# Fitting an antibody Fv to a mixed surface on SsgA

The site on SsgA, a sporulation and cell division protein from Lentzea, posed a problem of mixed chemistry. Aromatic and aliphatic side chains lay among charged ones, across helices, a short stretch of strand and flanking loops. A binder had to cover nonpolar surface without leaving charged groups cut off from both water and a partner.

Target sequence: MHGNEDKEITRHLSFSATSRPGASVGAVLRYSTASPYEVTATFTSPADGSVVTWSFARELLFDGLFVATGCGDVSVRPAPQDADVIHLELRSDHGHAVLSTPVSDVAEFLAETHRVVAPGDESLWFNFDQELHRLVETG

Starting Fv: VH: QVQLQESGPGLVAPSQSLSITCTVSGFSLTDYAVNWVRQPPGKGLEWLGMIFADGSTGYNSALKSRLSISKDNSKSQVFLKMNSLHTDDTARYYCARNDKRIWLYWGQGTTLTVSS VL: DIVLTQSPASLSASVGETVTITCRASGNVIGALAWYQQKQGKSPQLLVYSESNLADGVPSRFSGSGSGTQYSLKINSLQPEDFGSYYCQHSLAQRPTFGGGTKLEIK

Backbone model:
């Protein structure tokens, strides 16, 4: 059994919108051992300071460093024209954005998360009963 | 069973163009990427490029101006084209399936000799 | 591009010995480091992926280790069928590269 203290990894990244070169979007990537399969990305709009949070599988983000990987409204892939960059594609009812960032920045974040919870060890940290209670009580 | 098999012209003159075909079976090209790798005689492996499941491509930057990779999903074929051949392009050419970061399946390779 | 520097370039060892081959990366290759064996006249065969995971059917005498920029392939109790060349490889982003190779010769 792992320790009694949850851990959280936080990394600040800068993304560029591919539709608007030169436009920078600040983001905070987070990983918590309390939700060991997921990563969250919180984006802050430079225009009005509004904040949007996306959650997606850690494995999706990792696999996307190597091949185009998609799951519903989130896709990650190496950039077609620049091997040092990945694309994060986000789709919603309100729009579509393709954001880019250096592969190295995402890889460093993932490396930190892998040192805390190795790929394949997520079940050692995941609490199904606690997650079911959370969903039932809110729904 | 997953298989890949390369076929090409064997012998080509300098300054000409090369076309090598990778024929795949046991999987769909809409689900997996395919890499091209070459190996000159007695030397190491050199990645040339790849085509993703969605049809986008990536190339070795040193060779990019001479390379083109395409595919025909319905024929289960991936094509490598290389222009302006030089004797240094003499090598065994392989295709390999990319399952994310895992390259488990390779073709047997086909030898290209560039000689006048 | 990330350069992989493999050492030694060649190595001679007797059956039953333990050998270690190293691969140094010029940048971080997290989760992307693989090892291949190539016998004379054959295509490369995957031994290890993601630094330390053995491919199906690979004997447990093979092990991969390392992190960051330093990686190793270890072969315990060397067997005659282990003769051949070994390559490290990274597949991060769209620019996979290979190490220069290590030729393993059995005395």

All structures were computer models, and every effect on binding was predicted from them rather than measured. HC and LC mark the antibody's heavy and light chains, each numbered sequentially instead of by an antibody convention. A script chose the mutations, and each step was compared with the parent, the best design up to that point.

## The rim: HC CDR2 and the LC loops

Step 1 combined HC p.Phe52Gly in CDR2 with LC p.Arg95Ser in CDR3. The phenylalanine had rested on target Val67 and the arginine on target Ala83, both loop residues. The pair was predicted to be damaging. No reliable pose emerged. Shrinking both side chains probably removed useful contact, though their shares could not be separated.

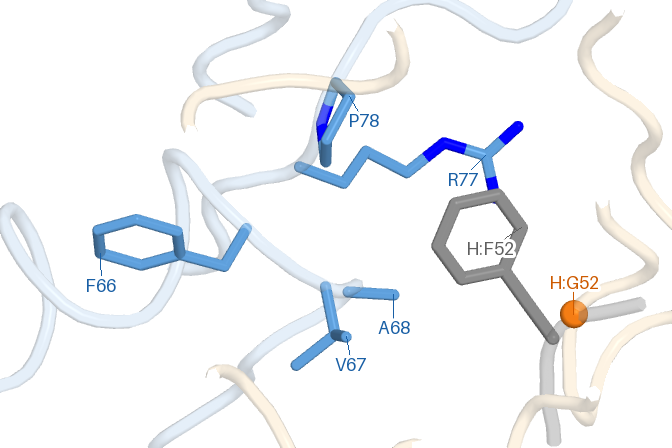
HC p.Phe52Gly near target Phe66, Val67 and Pro78, with the old side chain gray, the new one orange and target residues blue. Each close-up shows one of several predicted models, with close polar atoms joined by dashes; some don't hold up in repeat predictions, and the text doesn't count them.

Step 2 made LC p.Gly31Glu in CDR1, where glycine had grazed target Phe62, and LC p.Arg95His, where arginine had met target Ala83. The prediction was a damaging effect, and the binding mode was uncertain. A carboxylate beside a nonpolar ring may have been costly, but losing the arginine could equally have been responsible.

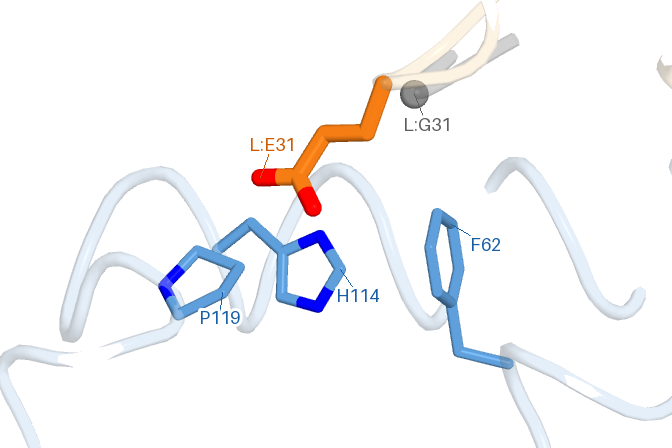
LC p.Gly31Glu with target Phe62, His114 and Pro119.

## Around target Phe66 and Val67

Step 3 introduced HC p.Asn98Thr in CDR3, where asparagine had brushed target Phe66 and Val67. It was predicted to be tolerated, with no gain, and the parent was kept. Threonine found no lasting contact, suggesting that the asparagine's light touch had contributed little.

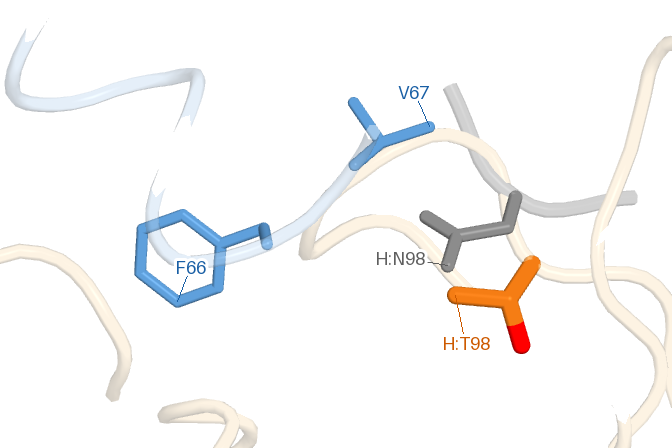
HC p.Asn98Thr beside target Phe66 and Val67.

Step 4 paired HC p.Phe52Leu with HC p.Thr57Leu. The ring had lain against target Val67, while the threonine had just reached target Pro80. Together they were predicted to be damaging, and the complex could not be placed with confidence. Leucine may have been a poor substitute for a flat aromatic face, although the second mutation clouded that reading.

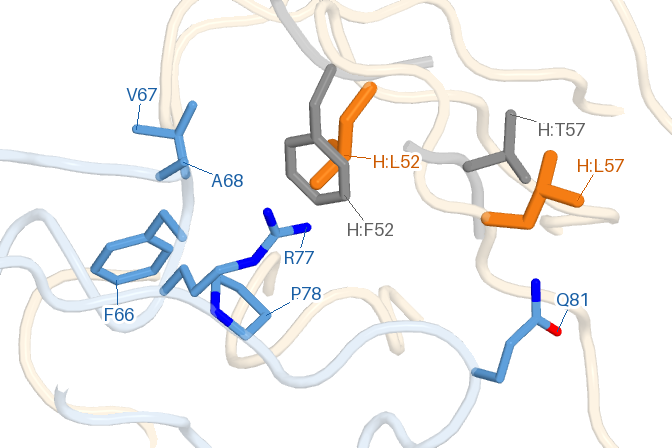
HC p.Phe52Leu and HC p.Thr57Leu with target Phe66, Val67, Pro78 and Gln81.

In step 5, HC p.Asn98Ser accompanied LC p.Ser91Arg. Both old residues had skimmed target Phe66, and the asparagine also target Val67. This combination was predicted to be damaging and gave no dependable pose. Since HC position 98 had accepted threonine, suspicion fell on the bulky, charged arginine, but it was never tried alone.

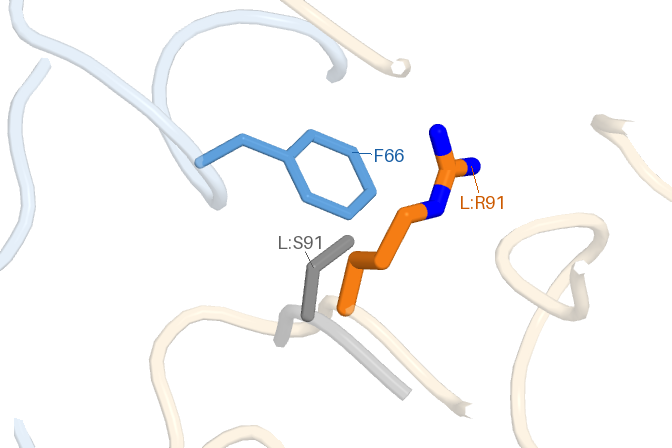
LC p.Ser91Arg beside target Phe66.

## The helical face and the charged contacts

Step 6 joined HC p.Lys100Gly to LC p.Gly31Leu. The lysine had formed a salt bridge with target Asp63 and leaned on target Val67, whereas the LC glycine had scarcely met target Phe62. The exchange was predicted to be tolerated, and it was not carried forward.

HC Gly100 kept only faint contact with target Phe66 and Val67. LC Leu31 settled against target Phe62, Leu110, Ala111 and His114, while LC Ile30 lost its contact with that histidine. New nonpolar burial may have offset the lost salt bridge, although two small effects would have looked the same.

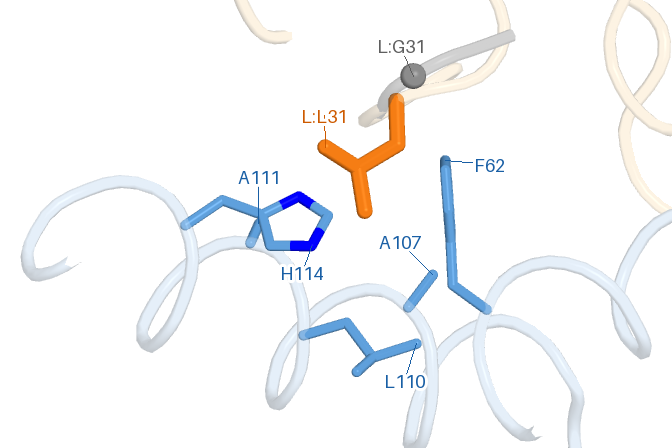
LC p.Gly31Leu among target Phe62, Ala107, Leu110, Ala111 and His114.

Step 7 made HC p.Asp54Gly alone. This CDR2 aspartate had formed a salt bridge with Arg77 on the target strand. Its removal was predicted to be damaging. No trustworthy pose remained to inspect, but the missing charge pair was the simplest explanation.

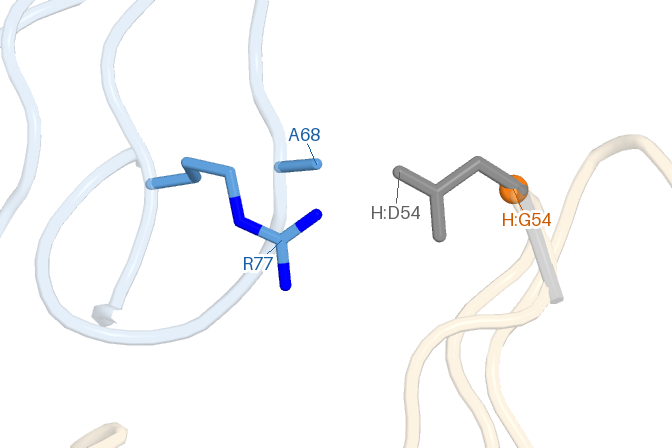
HC p.Asp54Gly, laid onto the parent's pose, with target Ala68 and Arg77.

Step 8 changed the same partner of target Arg77 through HC p.Asp54Tyr. This too was predicted to be damaging, with the geometry unresolved. That both a tiny and a large neutral residue fell short suggested a need for negative charge.

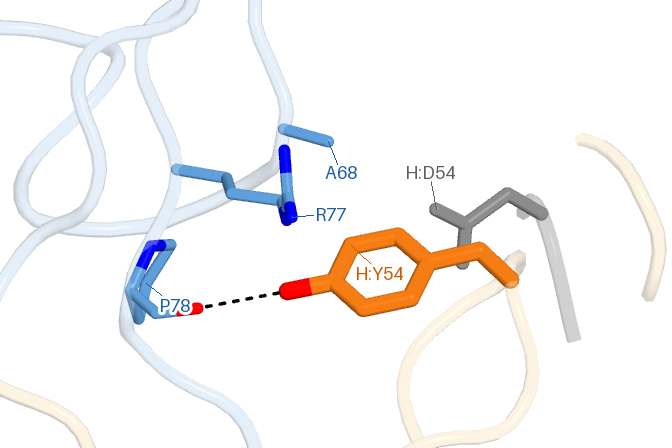
HC p.Asp54Tyr near target Ala68, Arg77 and Pro78.

Step 9 was HC p.Arg101Lys. The CDR3 arginine had lain against target Phe62 and Phe66 and paired with target Asp63. The swap was predicted to be damaging, and no clear binding mode was found. Lysine kept the charge, so the likely loss was the flat guanidinium group, which can stack on aromatic rings and donate hydrogen bonds along its edge.

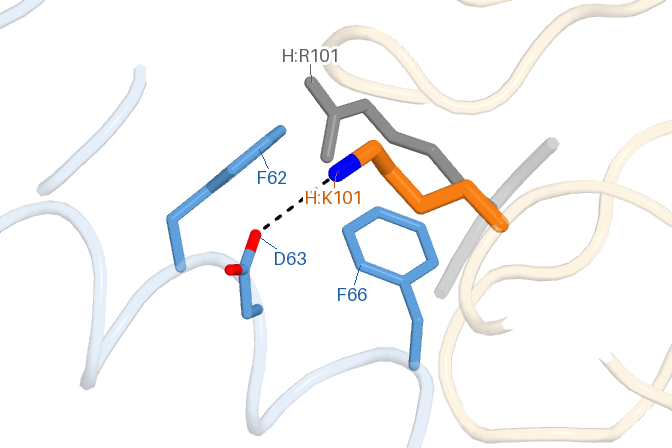
HC p.Arg101Lys with target Phe62, Asp63 and Phe66.

## HC CDR2 and the target strand

Step 10 brought together HC p.Phe52Trp and HC p.Gly58Ala. The phenylalanine had covered target Val67, and the glycine had made no persistent contact. The pair was predicted to be advantageous, and this design became the parent.

HC Trp52 hydrogen-bonded to the backbone of target Phe66 and rested against target Pro78. Elsewhere, LC Arg95 gained a salt bridge with target Asp84. The indole plausibly helped by adding an NH donor to an aromatic face, features that glycine and leucine side chains lacked. HC Ala58 still had no stable contact but might have steadied the loop, so the credit belonged to the pair.

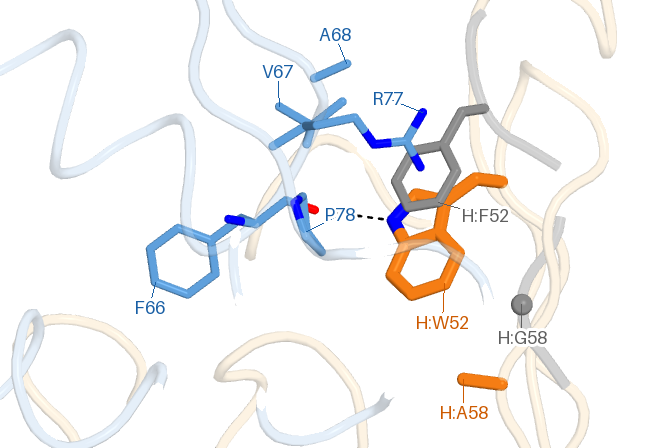
HC p.Phe52Trp and HC p.Gly58Ala with target Phe66, Val67, Arg77 and Pro78.

Step 11 applied HC p.Ser56Tyr and LC p.Ile30Thr. The serine had hydrogen-bonded to target Arg77 and touched target Pro80. The isoleucine had spanned target Phe62, Ala107, Leu110, Ala111 and His114. The result was predicted to be severely damaging, without a credible pose. Crowding near the strand, poorer cover of the nonpolar helical patch, or both could have explained it.

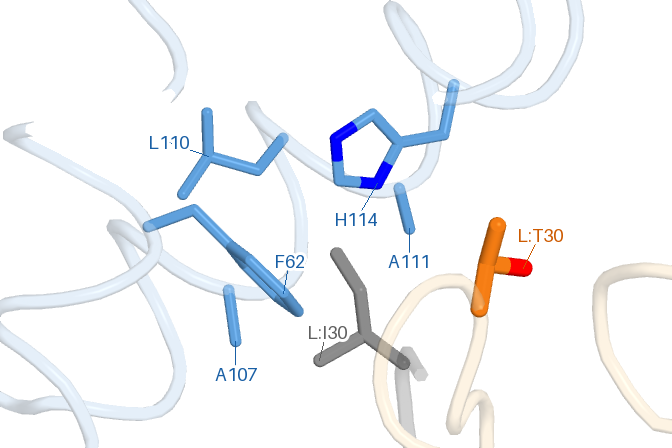
LC p.Ile30Thr facing target Phe62, Ala107, Leu110, Ala111 and His114.

Step 12 returned to the aspartate paired with target Arg77, using HC p.Asp54Glu. Glutamate was predicted to be tolerated but no better, so the parent retained aspartate. The salt bridge survived, and HC Trp52 added contact with target Val67. Alongside steps 7 and 8, this implied that charge mattered more here than exact length.

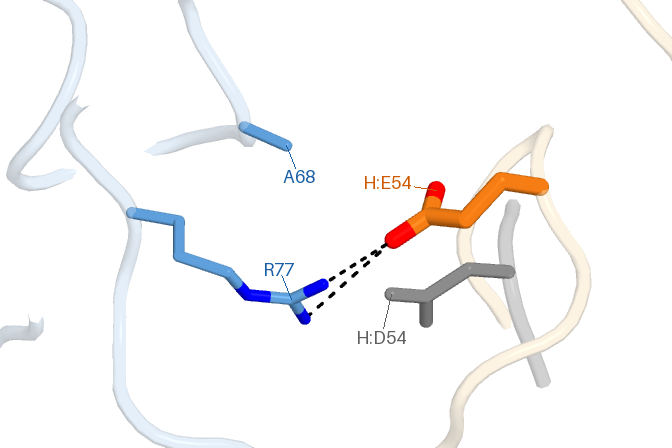
HC p.Asp54Glu beside target Ala68 and Arg77.

## HC CDR3 and LC CDR1 on the target helices

Step 13 coupled HC p.Lys100Tyr with LC p.Asn28Asp. The lysine had bridged to target Asp63 and contacted target Val67, while the asparagine had lightly met target Glu108, Ala111 and Arg115. A strongly damaging effect was predicted, and the pose was uncertain. Losing the lysine had been tolerated in step 6, perhaps through compensation. Here the bulk of tyrosine, or a new acid near target Glu108, may have added to the cost.

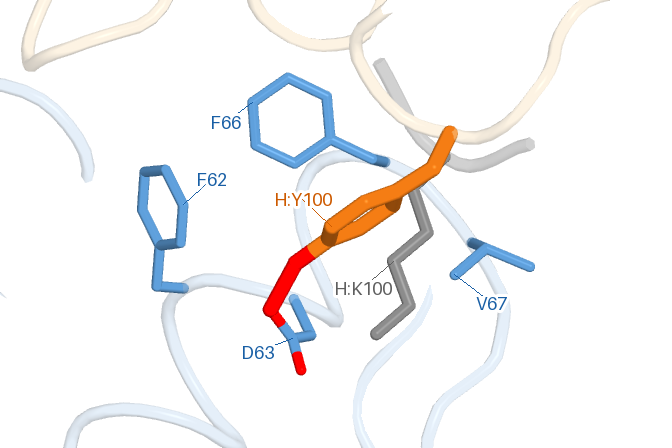
HC p.Lys100Tyr with target Phe62, Asp63, Phe66 and Val67.

Step 14 made HC p.Arg101Tyr and LC p.Ile30Ser. In this parent, the arginine had lain on target Phe62 and Phe66 without its earlier salt bridge, and the isoleucine had covered the helical patch around target Leu110. These mutations were predicted to be heavily damaging. No reliable structure showed why. The outcome echoed steps 9 and 11, and either position could have contributed.

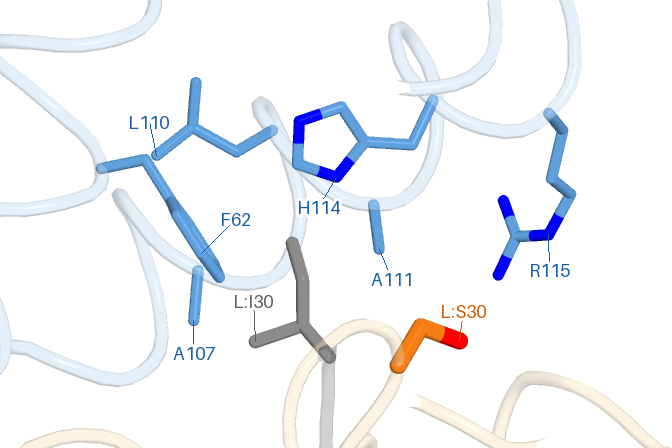
LC p.Ile30Ser near target Phe62, Ala107, Leu110, His114 and Arg115.

Step 15 introduced LC p.Gly31Phe alone, where glycine had only just reached target Phe62. It was predicted to be highly advantageous and was carried forward into the parent.

The ring nestled among target Phe62, Leu65, Ala107, Leu110, Ala111 and His114, and LC Ile30 gave up target Phe62, Ala107 and Leu110. Hydrogen bonds also appeared from LC Asn28 to target Glu108 and from LC Gln94 to the backbone of target Asp82. Phenylalanine probably filled a nonpolar hollow between the helices, engaging target Leu65 and Ala107 as leucine had not in step 6.

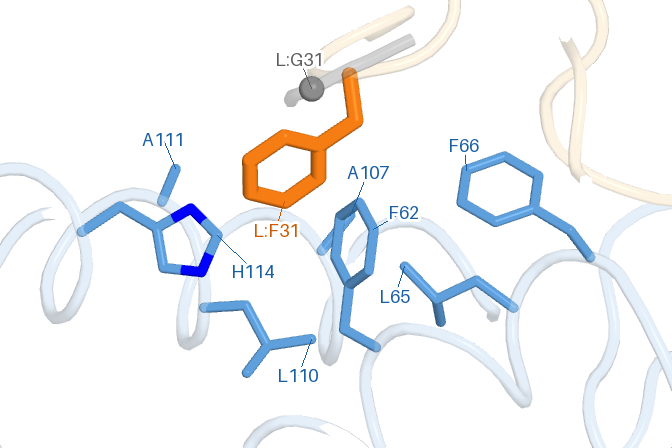
LC p.Gly31Phe among target Phe62, Leu65, Ala107, Leu110, Ala111 and His114.

Step 16 combined LC p.Phe31Tyr, at the ring seated between those helices, with LC p.Ser91Thr, where serine had grazed target Phe66. The pair was predicted to be damaging, and the parent stood.

LC Tyr31 hydrogen-bonded to target His114 and to the backbone of target Leu110 and Ala111, but lost target Leu65 and Ala107. LC Thr91 stayed marginal, and HC Lys100 lost its contact with target Val67. The hydrogen bonds may not have repaid the cost of burying a hydroxyl and shifting the ring, though an effect of threonine could not be excluded.

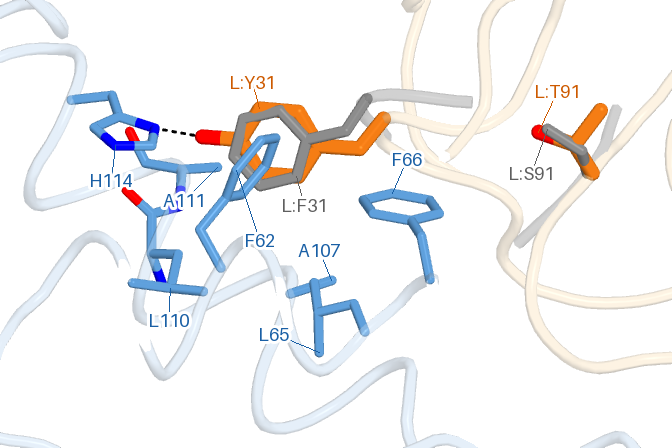
LC p.Phe31Tyr and LC p.Ser91Thr with target Phe62, Leu65, Phe66, Leu110, Ala111 and His114.

## The whole interface

The best design came from step 15 and carried HC p.Phe52Trp, HC p.Gly58Ala and LC p.Gly31Phe. It was predicted to be far better than the starting Fv, with moderate confidence in its modelled interface.

Final Fv: VH: QVQLQESGPGLVAPSQSLSITCTVSGFSLTDYAVNWVRQPPGKGLEWLGMIWADGSTAYNSALKSRLSISKDNSKSQVFLKMNSLHTDDTARYYCARNDKRIWLYWGQGTTLTVSS VL: DIVLTQSPASLSASVGETVTITCRASGNVIFALAWYQQKQGKSPQLLVYSESNLADGVPSRFSGSGSGTQYSLKINSLQPEDFGSYYCQHSLAQRPTFGGGTKLEIK

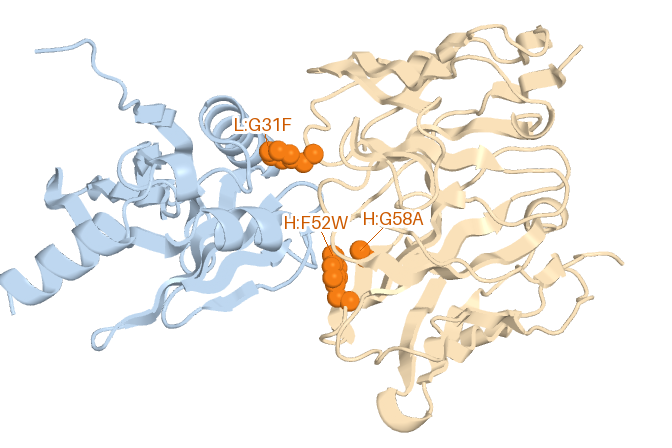
The final complex, with the target pale blue, the binder pale orange and side chains that differ from the start as orange spheres.

The predictions most clearly favored a nonpolar aromatic ring at LC position 31, between target Phe62 and the helix bearing target Leu110. They also favored an acid of either length at HC position 54, facing target Arg77, and arginine over lysine at HC position 101, against target Phe62 and Phe66. On the less direct evidence of paired mutations, they favored HC Trp52 with HC Ala58, offering a broad ring and a donor to the target backbone. Similar evidence supported keeping hydrophobic LC Ile30, small polar HC Ser56, LC Arg95 by target Ala83, and HC Lys100 opposite target Asp63.

The predictions argued against neutral replacements for HC Asp54. More tentatively, they disfavored smaller nonaromatic residues at HC position 52, a bulky charge at LC position 91, and polar groups at LC positions 30 and 31, where the target helices offered mostly nonpolar surface.